Target, a DUF2000 domain-containing protein from Bacillota: MSIEENKCVMIIDSTLPLGLIANTSAILGITLGHKLNSIIGEDLIDASQTKHLGITNIPIPILNGSTTTIHEVLEKIKNNNWNDLVIVDFSNTAQTCKDYQIYKEKVKSIPSAMFQYLGIGLYGSSRKINKLTGNMPLLR

Starting binder, a 113-residue nanobody numbered sequentially rather than by an antibody scheme: QVQLVESGGGLVQPGRSLRLSCAASGYTFSNYVMAWYRQAPGKQRELVASILTPTRTYYADSVKGRFTISRDNGKNTVYLQMNSLKPEDTAVYYCNVGAGGYWGQGTQVTVSS

Predicted structure:
């Protein structure tokens, strides 16, 4: 019996300014860390007896993308009925809102095809993640 | 800094066609979702059509089969070809970029006998 390997990736619009790329990945990482109980390692004690908080225990490669490639990936997930994948998104709608209640109301009026995505985070079976992202280069 | 300028509106008889244009200045729009909205008097602004690529488009049910959105990234221009116009298409039509980021000033379309 084998345990299916899981993988986490981010796809981020490579045309964004460096600060926005960094912020997008941080926001996606916060939600992924909250939603995924098993991806944060335990706290550690070093040789000087100093405590270090646990961090992610899996790699999270960041892939070079665009709003177009993000839409393509999301469409493939929908068409394959892969409801088991964990998906978090971040768009210019989210980025430009001052507070979450404004963001909440704006999202109600936006069709899925209309989002200007800055990035997404994906988690699930390595087979599915590789099928979605296997042709994408790392963000350099 | 970013400006969107709509043109091509006017008064037309039912069953006729119009082509709206939206010229963008200030940056390249090839990486952005572009859209047309419309607002009739006394009504809420509604999405008509959007485009990211020639194969990634969205149309409101009320215009499917009659309207076609397209873009020319070389000219930073988005178009709305409106065929088989009906009186209920009467509205001010607005160009939009980035899912509500920037708006044009609008162009009036009136469909009337």
């Amino acid at each position: 019996m084998s345990i299916e390997e899981n993988k986490c990736v981010m796809i981020i619009d490579s045309t964004l300014p460096l600060g926005l790329i960094a912020n997008t990945s941080a926001i996606l990482g916060i939600t992924l860390g909250h939603k995924l109980n098993s991806i944060i390692g335990e706290d550690l004690i070093d040789a000087s007896q100093t405590k270090h908080l646990g961090i992610t225990n899996i790699p999270i490669p960041i892939l070079n993308g665009s709003t177009t490639t993000i839409h393509e990936v999301l469409e493939k997930i929908k068409n394959n009925n892969w409801n088991d994948l964990v998906i978090v998104d971040f768009s210019n709608t989210a980025q430009t809102c001052k507070d979450y209640q404004i963001y909440k109301e704006k999202v109600k009026s936006i069709p899925s095809a209309m989002f200007q995505y800055l990035g997404i985070g994906l988690y699930g079976s390595s087979r599915k993640i590789n099928k979605l992202t296997g042709n994408m280069p790392l963000l350099r | 800094q970013v400006q969107l300028v709509e043109s091509g509106g006017g008064l037309v008889q039912p069953g006729r066609s119009l082509r709206l244009s939206c010229a963008a200045s200030g940056y390249t729009f090839s990486n952005y979702v572009m859209a047309w909205y419309r607002q009739a008097p006394g009504k809420q602004r509604e999405l008509v059509a959007s485009i990211l690529t020639p194969t990634r488009t969205y149309y409101a049910d009320s215009v499917k089969g009659r309207f076609t959105i397209s873009r020319d990234n070389g000219k930073n221009t988005v178009y709305l070809q409106m065929n088989s116009l009906k009186p209920e298409d009467t509205a001010v039509y607005y160009c939009n970029v980035g899912a509500g980021g920037y708006w044009g000033q609008g162009t009036q379309v009136t469909v009337s006998s």

The site combines target helices, bearing Thr67, Thr68, Glu72, Glu75 and Asn92, with a loop holding Pro111, Met114 and Gln116. The binder starts with Val33, Tyr37, Leu47 and Ser50 gathered around target Met114, while CDR2 reaches toward the threonines and glutamates. All structures are computed, and each change in binding reflects a model's assessment of the interface rather than a measurement. Each variant is made from, and compared with, the template: the best design so far.

## Variant 1

What does N96F do at the base of CDR3?

Prediction: A large loss. Binder Asn96 only grazes target Met114, and with phenylalanine the model finds no reliable binding arrangement. The ring may be too bulky here.

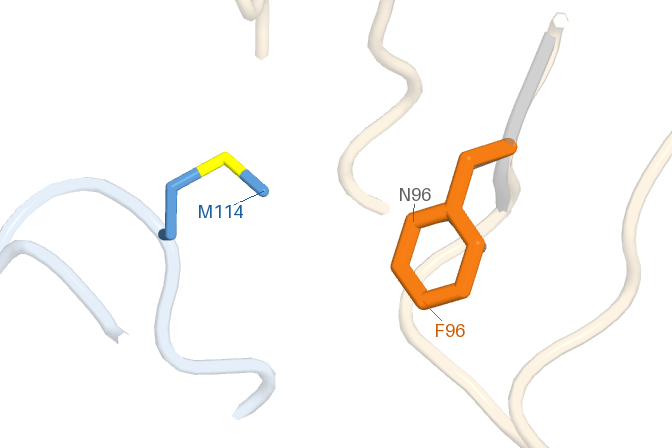
N96F laid onto the template's pose, with the old side chain gray, the new one orange and target Met114 blue. Dashes in these pictures mark polar contacts in a single prediction; the text counts only contacts that most of the models share.

## Variant 2

How does A99N, also in CDR3, fare?

Prediction: It comes out ahead and becomes the template. Ala99 only brushes the target, whereas asparagine rests against target Ile110 and hydrogen-bonds to the Met114 backbone. Its longer, polar side chain probably reaches partners that a methyl group cannot. Binder Tyr58 also gains packing against target Met114, while binder Tyr37 and Leu47 lose theirs.

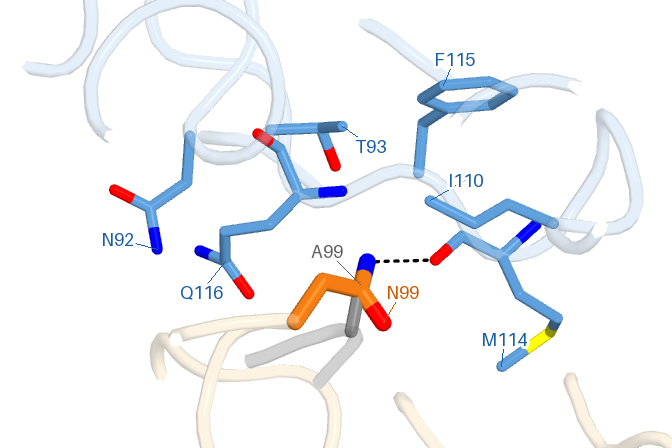
A99N with target Asn92, Thr93, Ile110 and Met114.

## Variant 3

What follows from G98L in CDR3?

Prediction: The variant falls far behind. Gly98 hydrogen-bonds through its backbone to target Asn92, and the leucine version cannot be placed with confidence. That bond may depend on glycine's small size or backbone freedom.

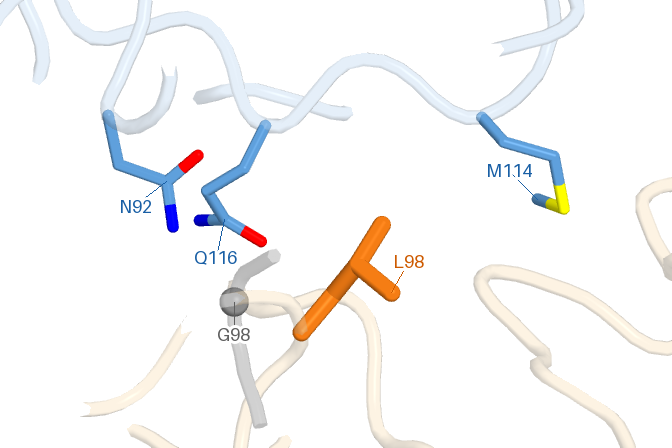
G98L with target Asn92, Met114 and Gln116.

## Variant 4

How does G100H, further along CDR3, compare?

Prediction: It comes out behind. Gly100 scarcely meets target Asn92, while histidine both packs against it and hydrogen-bonds to it. Elsewhere, binder Arg56 gains packing on target Glu72, and binder Val33 loses packing on target Gln116. These contacts do not readily explain the loss.

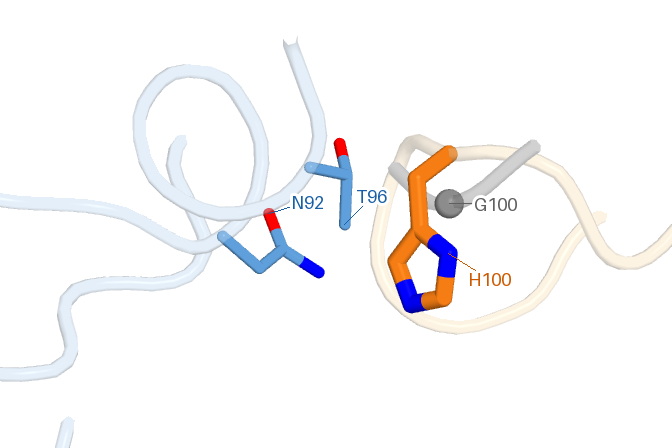
G100H with target Asn92 and Thr96.

## Variant 5

What is the effect of R56I in CDR2?

Prediction: A gain, and the edit is carried forward. Arg56 lies against target His71 and forms a salt bridge with Glu75. Isoleucine gives up the bridge but packs against both His71 and Ala113, suggesting that a compact hydrophobic group suits this patch.

Binder Tyr37, Leu47 and Asn99 now pack on target Met114, though binder Tyr58 stops doing so. Binder Asn31 loses its bond to target Thr15, and binder Val33 its packing on target Gln116.

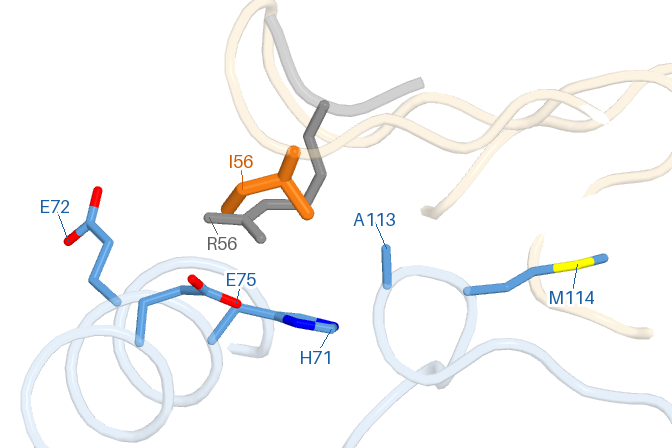
R56I with target His71, Glu75 and Ala113.

## Variant 6

Where does L52D, in CDR2, leave the design?

Prediction: Far behind the template. Leu52 nestles against target Thr67, Thr68 and His71, and aspartate yields no convincing complex. Partly burying a charge in place of a hydrocarbon is probably costly.

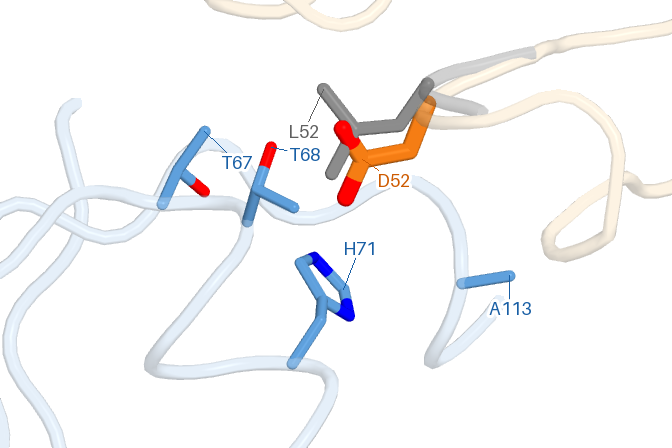
L52D laid onto the template's pose, with target Thr67, Thr68, His71 and Ala113.

## Variant 7

What about L52F at the same position?

Prediction: This is also a large loss, and the model cannot settle on a binding position. Phenylalanine is hydrophobic like leucine, so the likely problem is fitting a broad, rigid ring against target Thr67, Thr68 and His71.

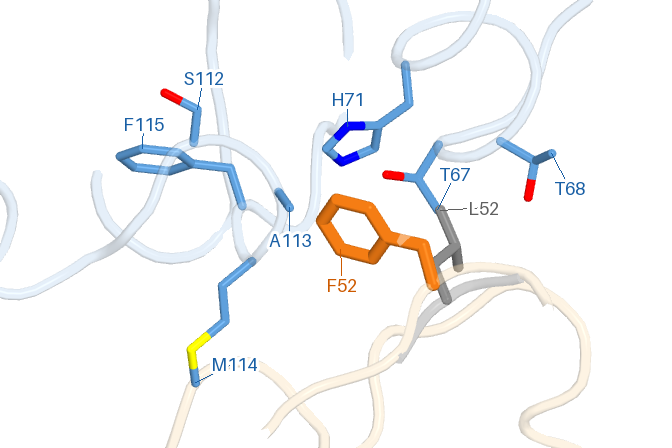
L52F laid onto the template's pose, with target Thr67, Thr68, His71 and Ser112 through Phe115.

## Variant 8

How do L52I and T53I in CDR2 fare together with G101E in CDR3?

Prediction: They come out ahead, and all three enter the template. Ile52 keeps leucine's packing on target Thr68 and His71, but not Thr67. Where Thr53 grazes target Thr68, Ile53 rests on target Glu72, plausibly along its nonpolar stem. Glu101 just reaches target Asn92, whereas glycine has no steady partner.

Binder Asn31 gains packing on target Ser66 and a hydrogen bond to Thr68. Around target Met114, binder Ala35 gains packing, Ser50 loses it, and Asn99 gives up its bond to the backbone. No single edit can be credited.

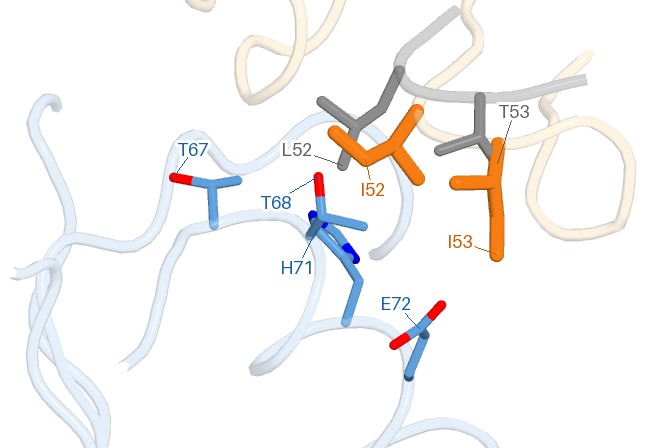
L52I and T53I with target Thr67, Thr68, His71 and Glu72.

## Variant 9

What does Y32Q do in CDR1?

Prediction: It brings a large loss. Tyr32 lies against target Gln116, which the new glutamine hardly reaches, so the ring's broad face probably matters. Binder Ile56 also loses packing on target Glu75, and added packing by binder Val33 and Ser50 does not compensate.

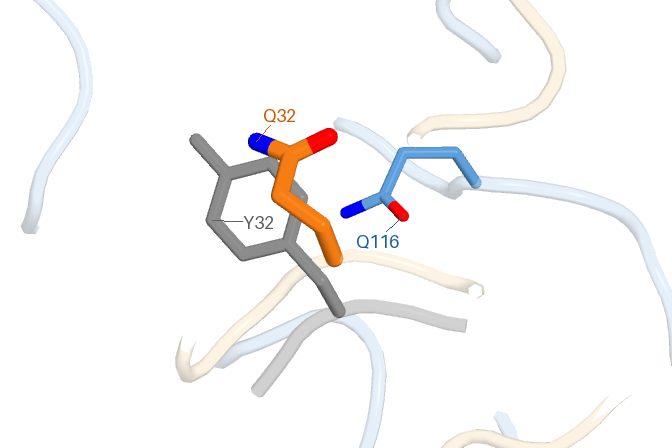
Y32Q with target Gln116.

## Variant 10

How does Y58H in CDR2 compare?

Prediction: It comes out far behind. Both rings pack on target Pro111, and binder Ser50 even regains packing on target Met114, so the contacts leave the result unexplained. Tyrosine's larger ring may simply stack better against proline.

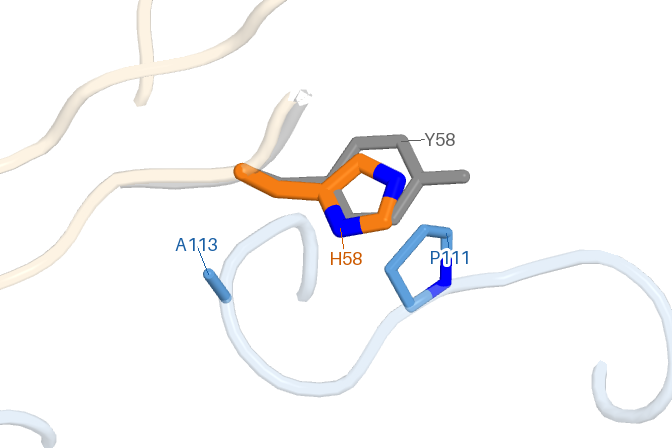
Y58H with target Pro111 and Ala113.

## Variant 11

What happens when Y27L and Y32T in CDR1 join Y58I in CDR2?

Prediction: A large loss results, with no dependable complex. In the template, Tyr27 skims target Thr15, Tyr32 packs on target Gln116 and Tyr58 on target Pro111. Losing the latter two rings is a plausible cause, given the single edits at those positions, but the effects cannot be separated.

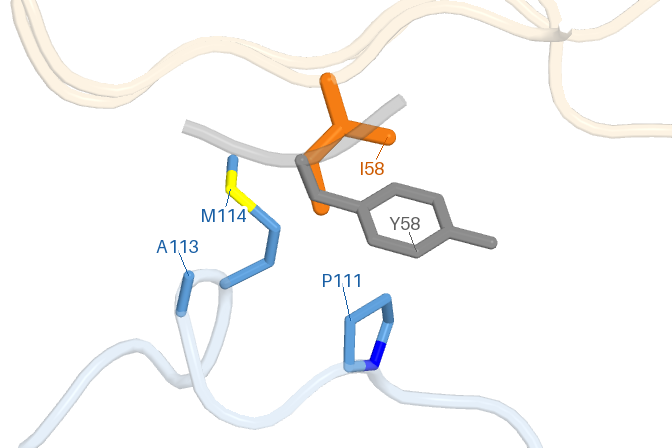
Y58I with target Pro111, Ala113 and Met114.

## Variant 12

What is the outcome of S50L in CDR2?

Prediction: The variant lands far behind. Ser50 lightly touches target Ala113 and Met114, and with leucine the binder's placement becomes uncertain. Although these neighbours are nonpolar, there may be no room for a larger side chain.

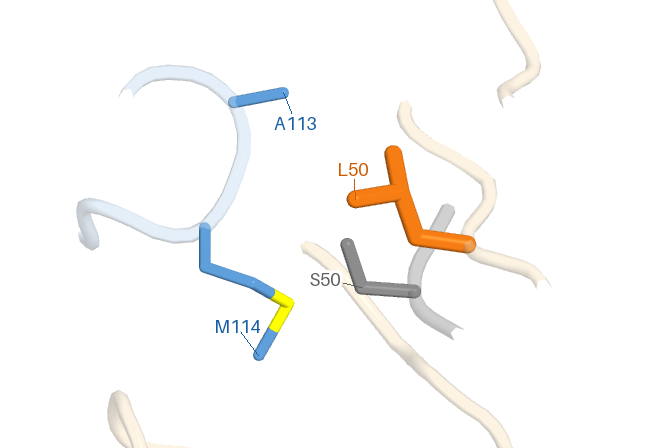
S50L with target Ala113 and Met114.

## Variant 13

How does N99S in CDR3 fare?

Prediction: A large loss. In this template, Asn99 hydrogen-bonds to target Thr93 and packs on Met114. Serine instead bonds to the Met114 backbone, and seems too short to do both of asparagine's jobs. Binder Asn31 also trades its bond to target Thr68 for bonds to Asp13 and the Thr67 backbone.

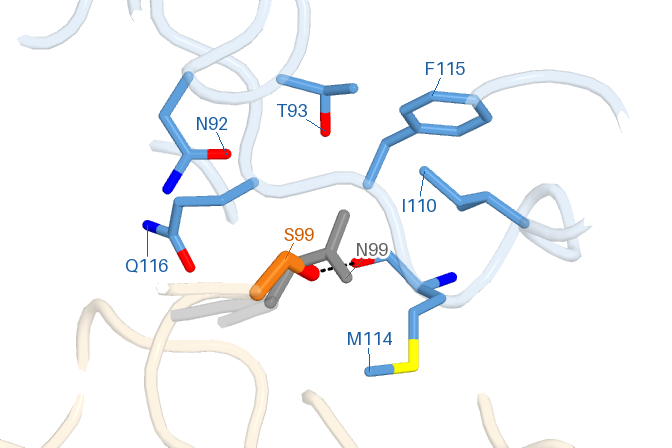
N99S with target Asn92, Thr93, Ile110 and Met114.

## Variant 14

What comes of S30Y, S50V and G98N, one edit in each CDR?

Prediction: The combination falls far behind and has no reliable placement. In the template, Ser30 grazes target Thr68, Ser50 skims target Ala113 and Met114, and the Gly98 backbone bonds to target Asn92. Every edit adds bulk, so crowding is possible, but none can be singled out.

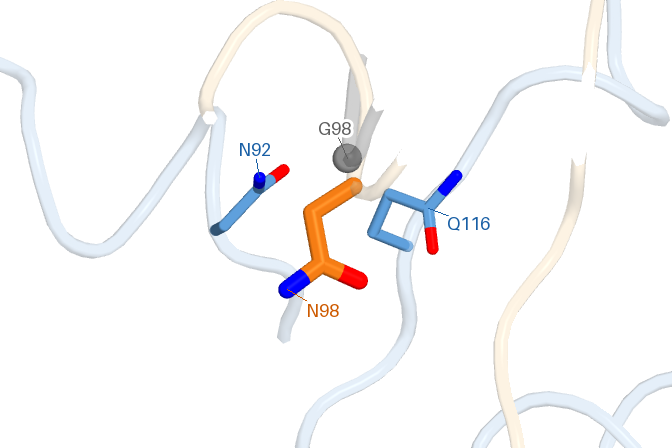
G98N with target Asn92 and Gln116.

## Variant 15

How do S50A, I52N and I53S, all in CDR2, compare with the template?

Prediction: Together they give a large loss. Ala50, like serine, only brushes target Met114. Asn52 packs on and hydrogen-bonds to target His71 but loses Thr68, while Ser53 gives up target Glu72 and merely grazes Thr68. Binder Asn31 shifts its bonds as in variant 13, and binder Ile56 picks up target Glu72. Losing the isoleucines' nonpolar surface may outweigh the new bonds.

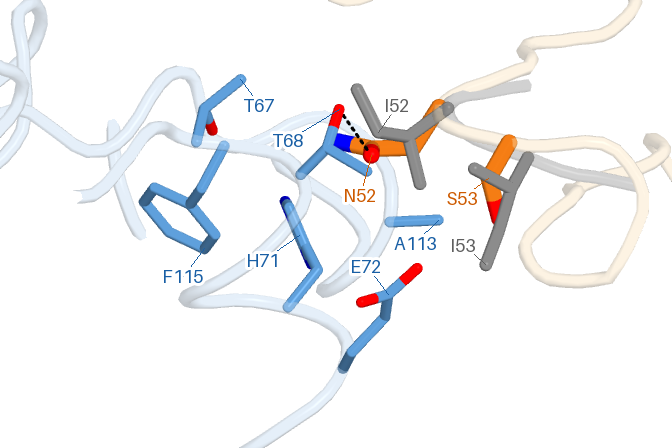
I52N and I53S with target Thr67, Thr68, His71 and Glu72.

## Variant 16

What does N99K do in CDR3?

Prediction: It comes out far behind. Lysine loses asparagine's bond to target Thr93 and its packing on Met114, making only faint contact with Ile110. Binder Ala35 also stops packing on target Met114. A long, charged chain apparently fits less well than a short, neutral amide.

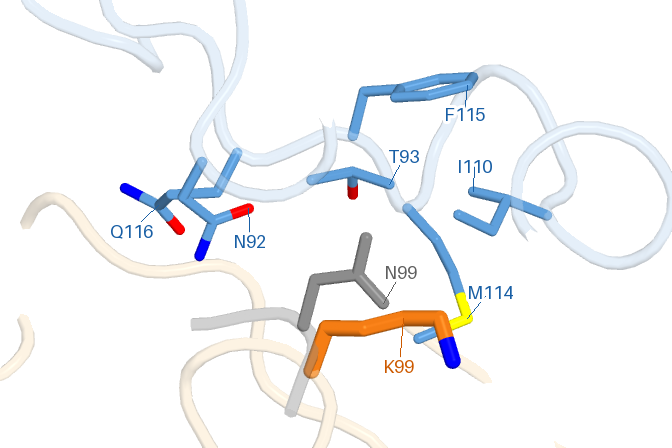
N99K with target Thr93, Ile110 and Met114.

## Variant 17

What follows from Y32K, I52L and N99Y, spread across the three CDRs?

Prediction: A large loss, with no trustworthy binding arrangement. In the template, Tyr32 meets target Gln116, Ile52 meets target Thr68 and His71, and Asn99 meets target Thr93 and Met114. Earlier templates accommodate Leu52, so the other two edits are likelier causes, though neither is isolated.

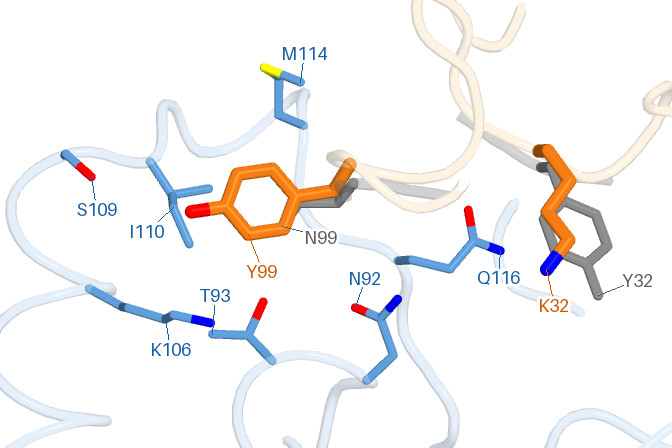
N99Y and Y32K with target Thr93, Ile110, Met114 and Gln116.

## What this target favors

The best design is variant 8, carrying L52I, T53I, R56I, A99N and G101E. It comes out far ahead of the start in the prediction, and its interface is modelled with moderate confidence.

Final sequence: QVQLVESGGGLVQPGRSLRLSCAASGYTFSNYVMAWYRQAPGKQRELVASIIIPTITYYADSVKGRFTISRDNGKNTVYLQMNSLKPEDTAVYYCNVGNGEYWGQGTQVTVSS

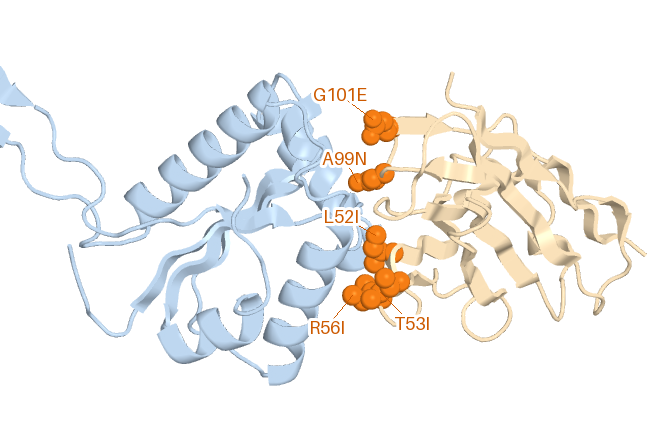
The final complex, with the target pale blue, the binder pale orange and side chains that differ from the start as orange spheres.

The predictions favor a largely nonpolar cradle for target Met114, formed by binder Val33, Ala35, Tyr37 and Leu47. Binder Asn99 joins it while bonding to target Thr93, and is preferred over alanine, serine and lysine. Backbone hydrogen bonds link binder Asn31 and Val33 to target Gln116, and binder Gly98 to target Asn92.

Along the target helix from Thr68 to Glu75, the favored binder side chains are branched and hydrophobic: isoleucine at 56, leucine or isoleucine at 52, and possibly isoleucine at 53, which like Glu101 is introduced only in combination. Tyrosine is preferred at binder positions 32 and 58, against target Gln116 and Pro111 respectively.

The predictions argue against replacing those tyrosines, putting aspartate or phenylalanine at binder position 52, or adding bulk at 50, 96, 98 and, less severely, 100. Close fit appears to count for more on this surface than an added hydrogen bond or salt bridge.